Biochemist: The target is a four helix bundle protein from the Microgenomates group, and the binder is an 84-residue minibinder.
Target sequence: MQKLVSGYRNLIVWKEAKKLTVLVYELTEKFPRSEDFALKGQMRRAAVSIMSQMAEGWLRRSSKDKLRYLEIAEGSLLELESQGEVAREVKYWNENDYLRFDSQRAKVGYLLFRYKSKIGR
Starting binder: MEEEIEEEMFRELRELGDKALDDEEAAEKLKELAKKVAKRLAKKAGMTAVEYIAYLYKNGVDSDELRALAYFKRELKEELEEEE

Predicted starting complex, target first:
């Protein structure tokens, strides 16, 4: 694969994180307006952060620096996971909404884990 | 003999997981292999595949082999329920 400045866009983990972000925007649209700058805003920010941190890490030359950014992305993913459980518990999401969210989150989690493992080798 | 088969399946899961980083066909193959692994492990545990996936979800997993099952948890649940 060619190592372009924007080459992170070819990473499947980045593509799946983009799908997760779009899904989060879709699934949080129905949240009450009182959540615009609370849970809704927080979840959307966390999702975007996953993508941003992967793009930032792509530009780093050392594996140690790359891993640092990927760990931040993983932290944002864990934050998003907790927030999705809240959305379910307060009944903003029915079971199908939660399963859609959690399945996509898990895909990103697995691929991010594989990516970190590959970099750390 | 049975452990050798499982080791090969687990090795293939790891290899497909690495390839799935930049190969969508590999990601699709990973899903099919994860389904086979789920069925095998569920049989050993005395569970249906659906029950086994629910067990993994509830208890959290921390291995390459079992993380792949989490990657496809919704898809596997839907597909396995249709088969059962």
């Amino acid at each position: 694969m060619q190592k372009l400045v924007s080459g992170y866009r070819n990473l499947i983990v980045w593509k799946e994180a983009k799908k997760l972000t779009v899904l989060v925007y879709e699934l949080t649209e129905k949240f009450p307006r009182s959540e615009d700058f609370a849970l809704k805003g927080q979840m959307r920010r966390a999702a975007v952060s996953i993508m941003s941190q992967m793009a930032e890490g792509w530009l780093r030359r050392s594996s140690k620096d790359k891993l640092r950014y990927l760990e931040i992305a993983e932290g944002s993913l864990l934050e998003l996971e907790s927030q999705g459980e809240v959305a379910r518990e307060v009944k903003y999401w029915n079971e199908n909404d939660y399963l859609r969210f959690d399945s996509q989150r898990a895909k990103v989690g697995y691929l991010l884990f594989r990516y970190k493992s590959k970099i750390g080798r | 003999m049975e452990e050798e088969i499982e080791e090969e399946m687990f090795r293939e899961l790891r290899e497909l997981g690495d390839k799935a980083l930049d190969d969508e066909e590999a990601a699709e193959k990973l899903k099919e292999l994860a389904k086979k692994v789920a069925k095998r492990l569920a049989k050993k545990a005395g569970m249906t595949a659906v029950e086994y996936i629910a067990y993994l979800y509830k208890n959290g997993v921390d291995s390459d082999e079992l993380r792949a099952l989490a990657y496809f948890k919704r898809e596997l649940k839907e597909e396995l329920e249709e088969e059962e």
Every structure and binding effect discussed here is computed, not measured, so each is a prediction. The first candidate carries R14D and E24V. In the starting design, binder Arg14 on helix 1 makes a backbone hydrogen bond to target Arg114. Binder Glu24 on helix 2 touches target Ile12 and forms a salt bridge with target Lys15. What happens?

Structural biologist: Predicted binding is weaker, so the start remains the running best. The model doesn't settle on a reliable placement, so no new contacts can be read. Losing the Glu24 charge opposite Lys15 may contribute, but the two changes can't be separated.

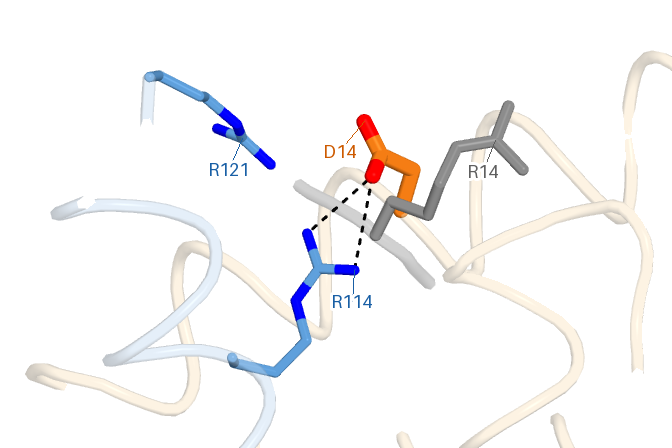
Close-up of R14D, with the old side chain in gray, the new one in orange and target residues Arg114 and Arg121 in blue. These views use one predicted model apiece and draw its polar contacts as dashes; the text goes by what most predictions agree on, which may be fewer bonds.

Biochemist: Next, L21F with Y57F. Binder Leu21, on helix 1, shares a backbone-to-backbone hydrogen bond with target Ile12, and its side chain rests against target Leu111, Arg114, Tyr115 and Lys118. Binder Tyr57, on helix 3, has no steady target contact.

Structural biologist: This pair is predicted to be harmful, and the running best stays. The pose is again uncertain. Phenylalanine is bulkier than leucine and may fit poorly among those four residues, though Y57F could also play a part.

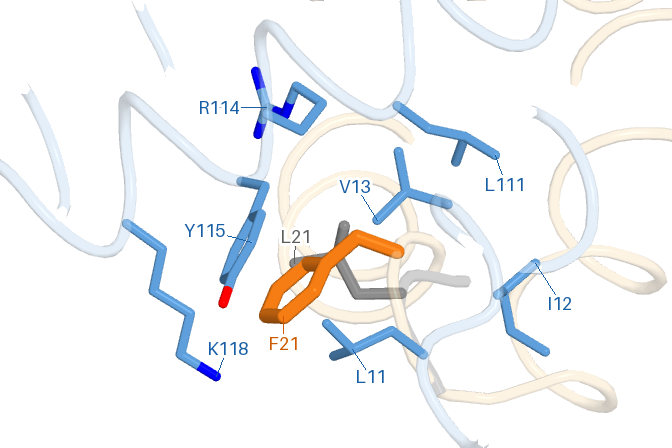
Close-up of L21F beside target residues Ile12, Leu111, Arg114, Tyr115 and Lys118.

Biochemist: Then R14K, D64E and E75K together. Arg14 still has its backbone bond to target Arg114. On binder helix 4, Asp64 touches target Phe113 and pairs with target Arg114, while Glu75 forms a salt bridge with target Lys107.

Structural biologist: The trio underperforms in silico, and nothing is carried forward. No dependable pose emerges. The likeliest problem is E75K, which would set a positive charge near positive Lys107, but that is an inference from a mixed set.

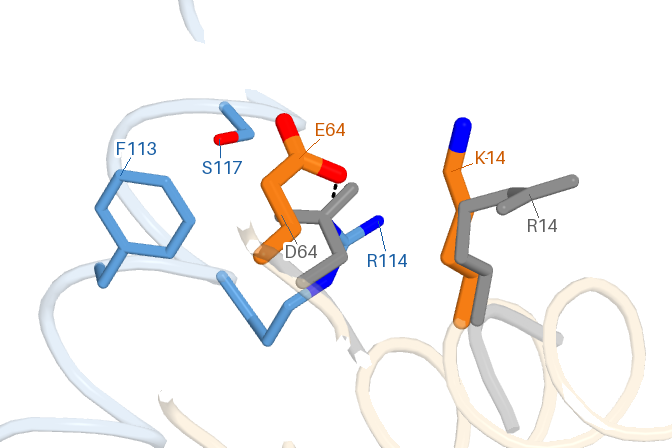
Close-up of R14K and D64E, with target residues Phe113, Arg114 and Ser117.

Biochemist: The next candidate has K31L on helix 2 and A70V on helix 4. Neither original residue has a steady contact with the target.

Structural biologist: It is expected to be a stronger binder, and it becomes the running best. Leu31 now lies against target Lys107, Tyr110 and Leu111, while Val70 still has no steady contact. A greasy side chain plausibly suits that surface better than a charged lysine. Nearby contacts shift too: binder Asp18 loses its salt bridge with target Arg114, and Glu24 loses touch with target Ile12.

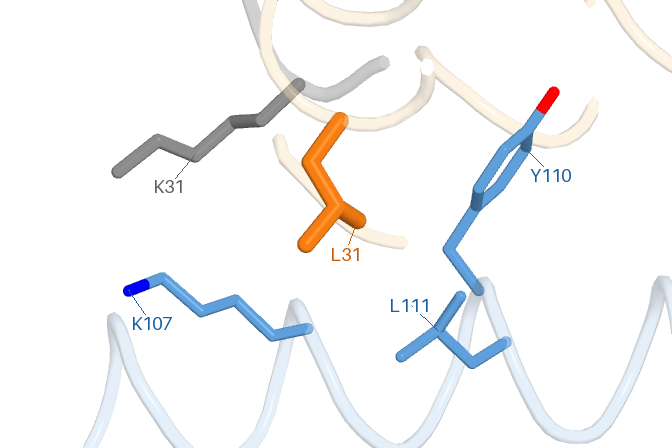
Close-up of K31L with target residues Lys107, Tyr110 and Leu111, the old binder laid onto the new pose.

Biochemist: On that background come L30Y, R74L and E75D. Binder Leu30, on helix 2, touches target Tyr110 and Arg114. Binder Arg74, on helix 4, has salt bridges with target Glu85 and Asp102, plus a hydrogen bond to target Tyr98. Glu75 has no steady contact in this pose.

Structural biologist: Predicted binding is much weaker, so the running best holds. The new pose can't be trusted. R74L removes the charge that pairs with two target acids, which is a reasonable suspect, but L30Y and E75D aren't ruled out.

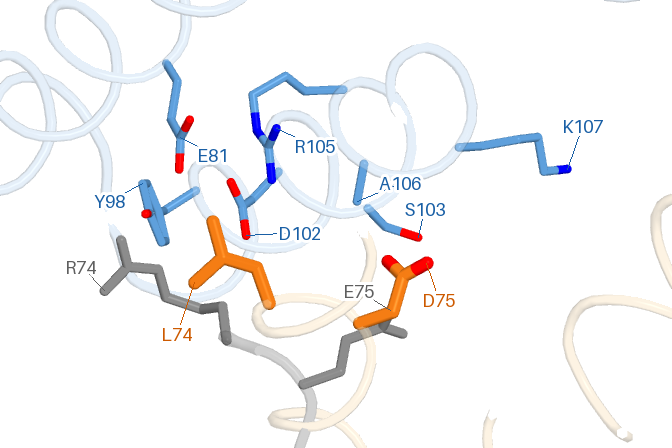
Close-up of R74L and E75D, with target residues Tyr98, Asp102, Ser103 and Lys107 among those drawn.

Biochemist: Now R14D returns, joined by A27I and L30I. Arg14 has its backbone bond to target Arg114, Ala27 on helix 2 touches target Ile12, and Leu30 touches target Tyr110 and Arg114.

Structural biologist: This candidate is predicted to stabilize the complex by a wide margin, and all three changes are carried forward. Asp14 keeps the backbone bond and adds a salt bridge with target Arg114, as opposite charges would allow. Ile27 reaches target Lys107, Tyr110 and Leu111, and Ile30 stays on Tyr110. Asp18 also regains its salt bridge with Arg114. The gain belongs to the set, not to any one change.

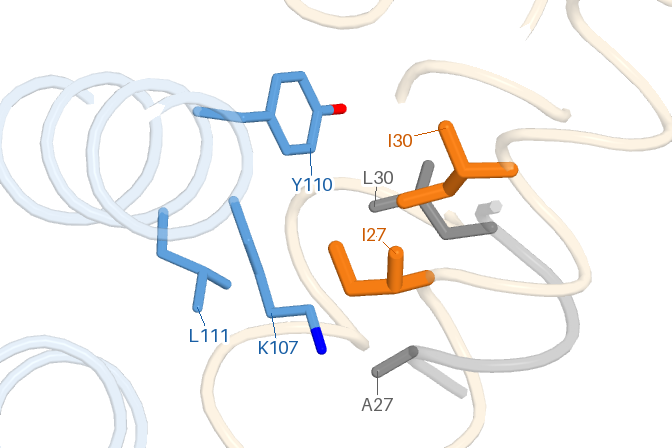
Close-up of A27I and L30I with target residues Lys107, Tyr110 and Leu111, the old binder laid onto the new pose.

Biochemist: Three helix 1 changes follow: D14E, D18L and L21A. Asp14 pairs with target Arg114, Asp18 with target Arg114 and Arg121, and Leu21 touches target Arg114, Tyr115 and Lys118.

Structural biologist: The candidate is expected to be a far weaker binder, and the running best is unchanged. The model gives no firm placement. D18L removes a negative charge facing two arginines, and L21A trims a greasy contact; either could hurt.

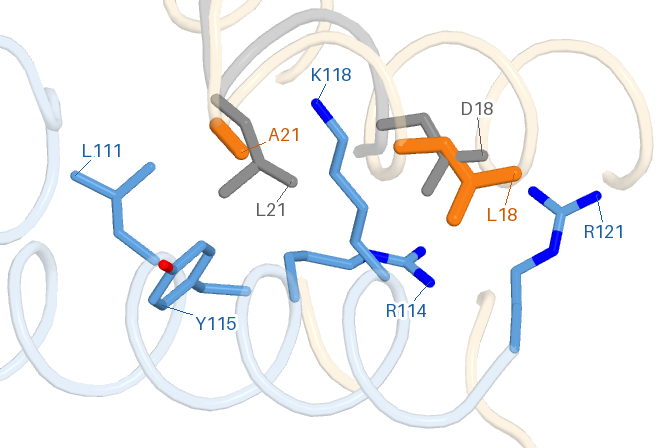
Close-up of D18L and L21A, with target residues Leu111, Arg114, Tyr115, Lys118 and Arg121.

Biochemist: What about L21I, E24R and E78Q? Leu21 has the contacts just described. Glu24 touches target Ile12 but sits near target Glu16, a like charge. Glu78, on helix 4, only grazes target Leu99.

Structural biologist: Together they are predicted to be harmful, and the running best stands. The pose is readable this time. Ile21 keeps its neighbors and gains a backbone-to-backbone bond with target Ile12. Arg24 pairs with Glu16, but it gives up Ile12 and comes near positive Lys19, which may offset the new pairing. Gln78 still only grazes Leu99.

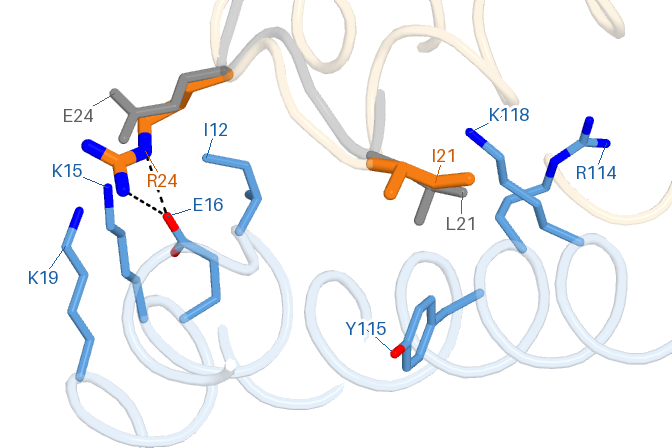
Close-up of L21I and E24R, with target residues Ile12, Glu16, Lys19, Arg114, Tyr115 and Lys118 among those drawn.

Biochemist: Next are G17Y, F72D and E75Q. Binder Gly17, on helix 1, lightly meets target Tyr110 and Arg114. Binder Phe72, on helix 4, covers target Ala106, Lys107 and Tyr110. Glu75 now hydrogen-bonds to target Ser103.

Structural biologist: This one underperforms badly in silico and is set aside. Its pose is unreliable. F72D swaps a large aromatic contact for a small charged group, a likely source of trouble, though the other two changes may add to it.

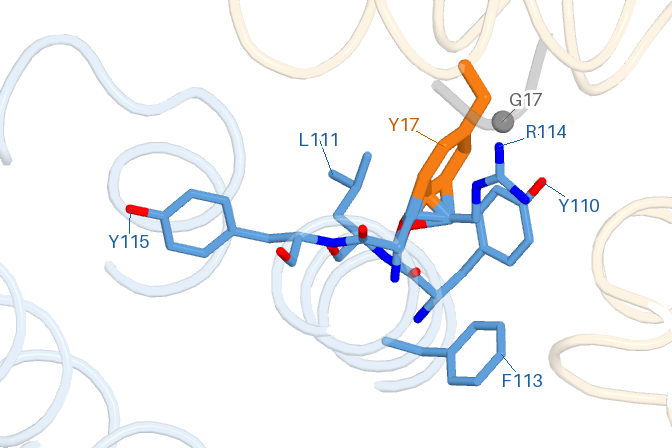
Close-up of G17Y, with target residues Tyr110, Leu111, Phe113, Arg114 and Tyr115.

Biochemist: A single change now: A68M. Binder Ala68, on helix 4, rests against target Tyr110.

Structural biologist: A68M is predicted to destabilize the complex strongly, so alanine stays. Met68 still touches Tyr110, so the contacts don't explain the loss. Crowding by the larger side chain is possible.

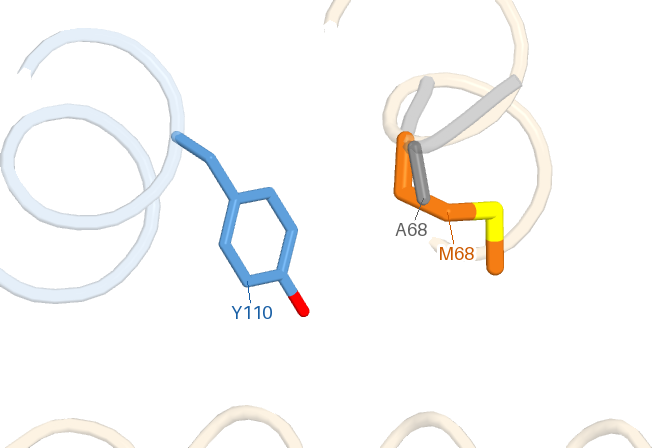
Close-up of A68M beside target residue Tyr110.

Biochemist: Then D18N with A20Q. Asp18 bridges to target Arg114 and Arg121, and Ala20, also on helix 1, makes slight contact with target Ile12 and Leu111.

Structural biologist: Predicted binding is far weaker, and the running best remains. There is no trustworthy pose. Asparagine is close to aspartate in size but carries no charge, so losing the attraction to the arginines is a fair inference. A20Q may matter as well.

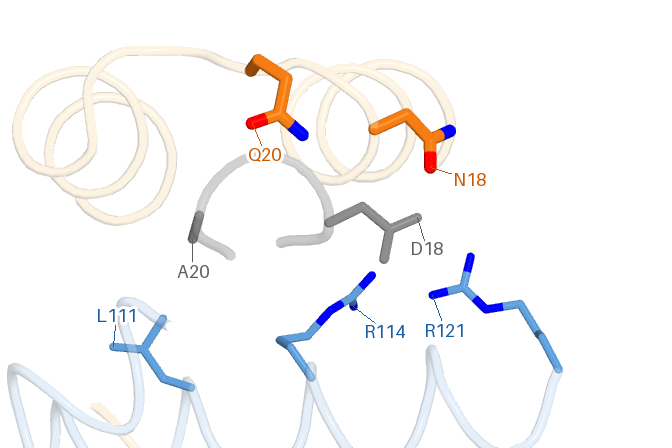
Close-up of D18N and A20Q with target residues Leu111, Arg114 and Arg121, the variant laid onto the earlier design's pose.

Biochemist: E24V comes back, this time alone. Glu24 touches target Ile12 and sits near the like charge of target Glu16.

Structural biologist: Here it is predicted to be helpful, and it joins the running best. Val24 keeps Ile12 and also touches target Glu16 and Lys107. Removing a negative charge beside Glu16, while keeping a greasy contact with Ile12, probably accounts for it.

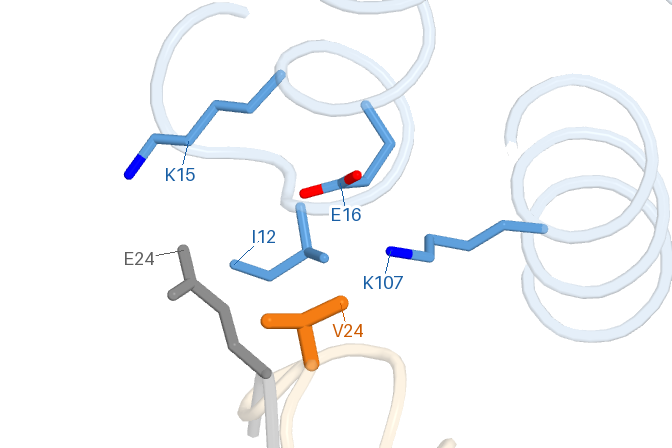
Close-up of E24V, with target residues Ile12, Lys15, Glu16 and Lys107.

Biochemist: Another single change is A42G. Binder Ala42 is on helix 2 and has no steady contact with the target.

Structural biologist: Even so, the candidate is expected to bind far more weakly, and it is dropped. The pose is no longer certain. Glycine generally makes helices more flexible, so the harm may come through the binder's own fold.

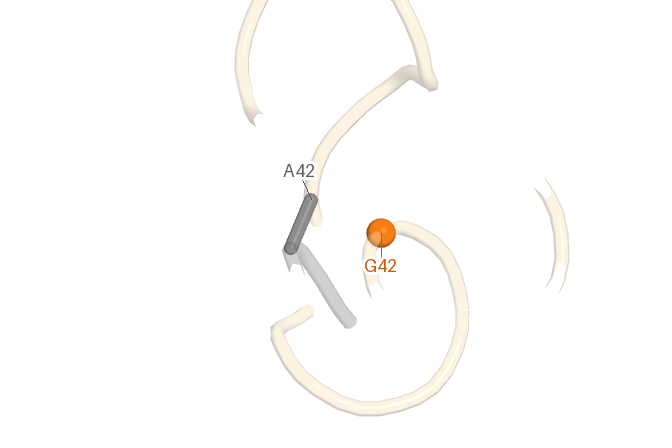
Close-up of A42G, where no target residue is close enough to be drawn.

Biochemist: Next, D22L, A68Y and E75N. Asp22, on helix 1, just reaches target Ile12; Ala68 touches target Tyr110; Glu75 hydrogen-bonds to target Ser103.

Structural biologist: The set is predicted to be severely harmful, leaving the running best in place. No placement is reliable. Tyrosine is much larger than alanine and may not fit at position 68, but the three effects can't be untangled.

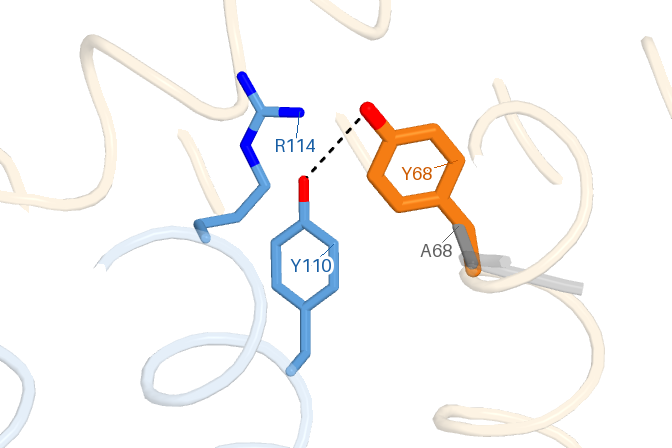
Close-up of A68Y, with target residues Tyr110 and Arg114.

Biochemist: And D18K, A20F and D22E, all on helix 1? Asp18 has its two arginine partners, while Ala20 and Asp22 make only slight contacts, Ala20 with target Ile12 and Leu111, Asp22 with Ile12.

Structural biologist: Predicted binding drops sharply, and none of the three is kept. The pose is unclear. D18K would put a positive charge where target Arg114 and Arg121 are already positive, so repulsion is a likely part of the loss.

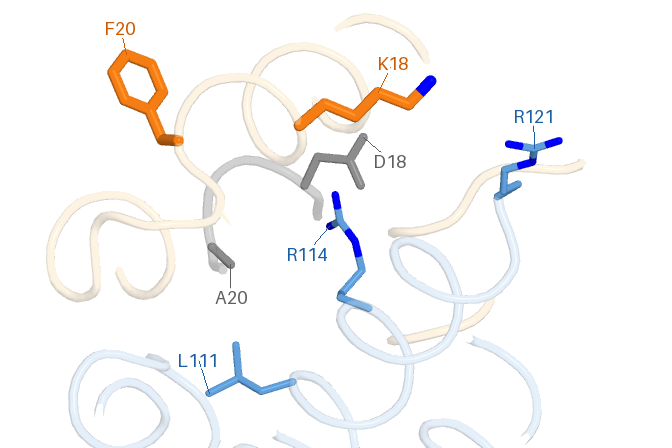
Close-up of D18K and A20F, with target residues Leu111, Arg114 and Arg121.

Biochemist: Now D22I with F72W. Asp22 grazes target Ile12, and Phe72 covers target Ala106, Lys107 and Tyr110.

Structural biologist: The pair is expected to be a weaker binder, so the running best is retained. Both new residues keep the old contacts. Elsewhere, the backbone of binder Tyr71 gains a hydrogen bond to target Arg105, but Arg74 loses its salt bridge with target Asp102. That lost charge pairing may outweigh the gain.

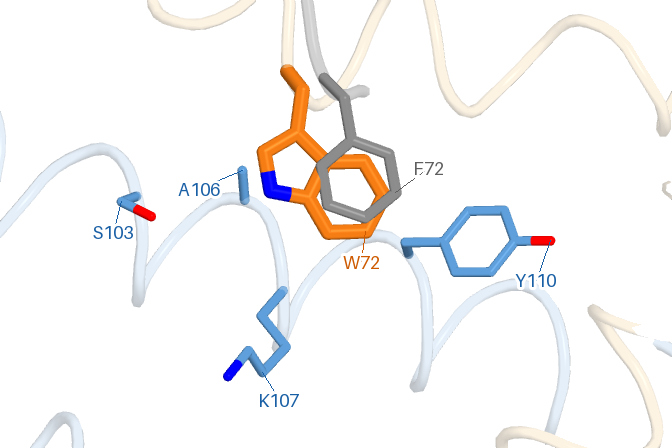
Close-up of F72W, with target residues Ser103, Ala106, Lys107 and Tyr110.

Biochemist: The last candidate has G17D and Y71F. Gly17 lightly meets target Tyr110 and Arg114, and binder Tyr71, on helix 4, touches target Gly109, Tyr110 and Phe113.

Structural biologist: It is predicted to destabilize the complex heavily, and the running best survives. With no dependable pose, the contacts can't say why, or which change matters more.

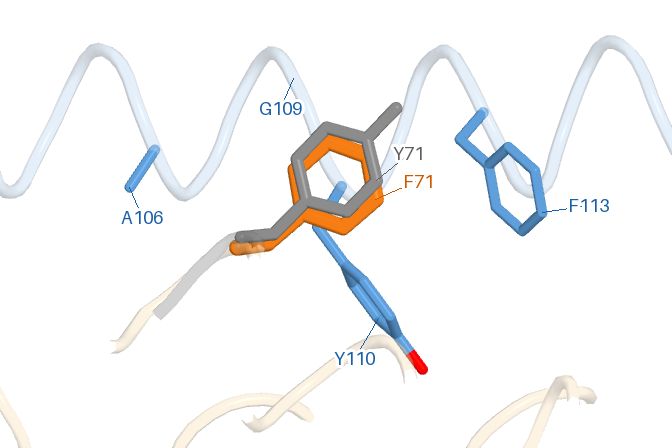
Close-up of Y71F, with target residues Ala106, Gly109, Tyr110 and Phe113.

Biochemist: So which design finishes as the overall best?

Structural biologist: The one that gained E24V. Relative to the start it carries R14D, E24V, A27I, L30I, K31L and A70V, and its predicted binding is far stronger.
Final binder: MEEEIEEEMFRELDELGDKALDDVEAIEKILELAKKVAKRLAKKAGMTAVEYIAYLYKNGVDSDELRALVYFKRELKEELEEEE

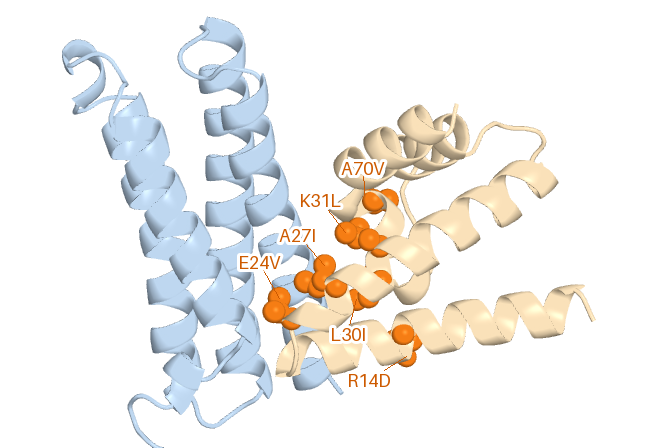
The whole final complex, with the target in pale blue, the binder in pale orange and the side chains that differ from the start as orange spheres.

Biochemist: What does this target want from a binder?

Structural biologist: The predictions favor a greasy strip on binder helix 2, facing target Ile12, Lys107, Tyr110 and Leu111. Valine at 24 has the clearest support, since it helps when tested alone on the improved background; isoleucine at 27 and 30 and leucine at 31 arrive in winning sets. On helix 1, they favor aspartate at 14 and 18, facing target Arg114, with Arg121 also near 18. Every replacement tried at 18 loses, though always alongside other changes. Leucine at 21 likewise outlasts phenylalanine, alanine and isoleucine.

On helix 4, the predictions favor a small alanine at 68, an aromatic phenylalanine at 72, and probably arginine at 74 near target Asp102 and glutamate at 75 near target Ser103. The things to avoid are bulk at 68, positive charge at 18, and glycine at 42, which hurts without any target contact to lose. Context matters too: R14D and E24V lose together on the starting design, yet each later appears in a winning candidate.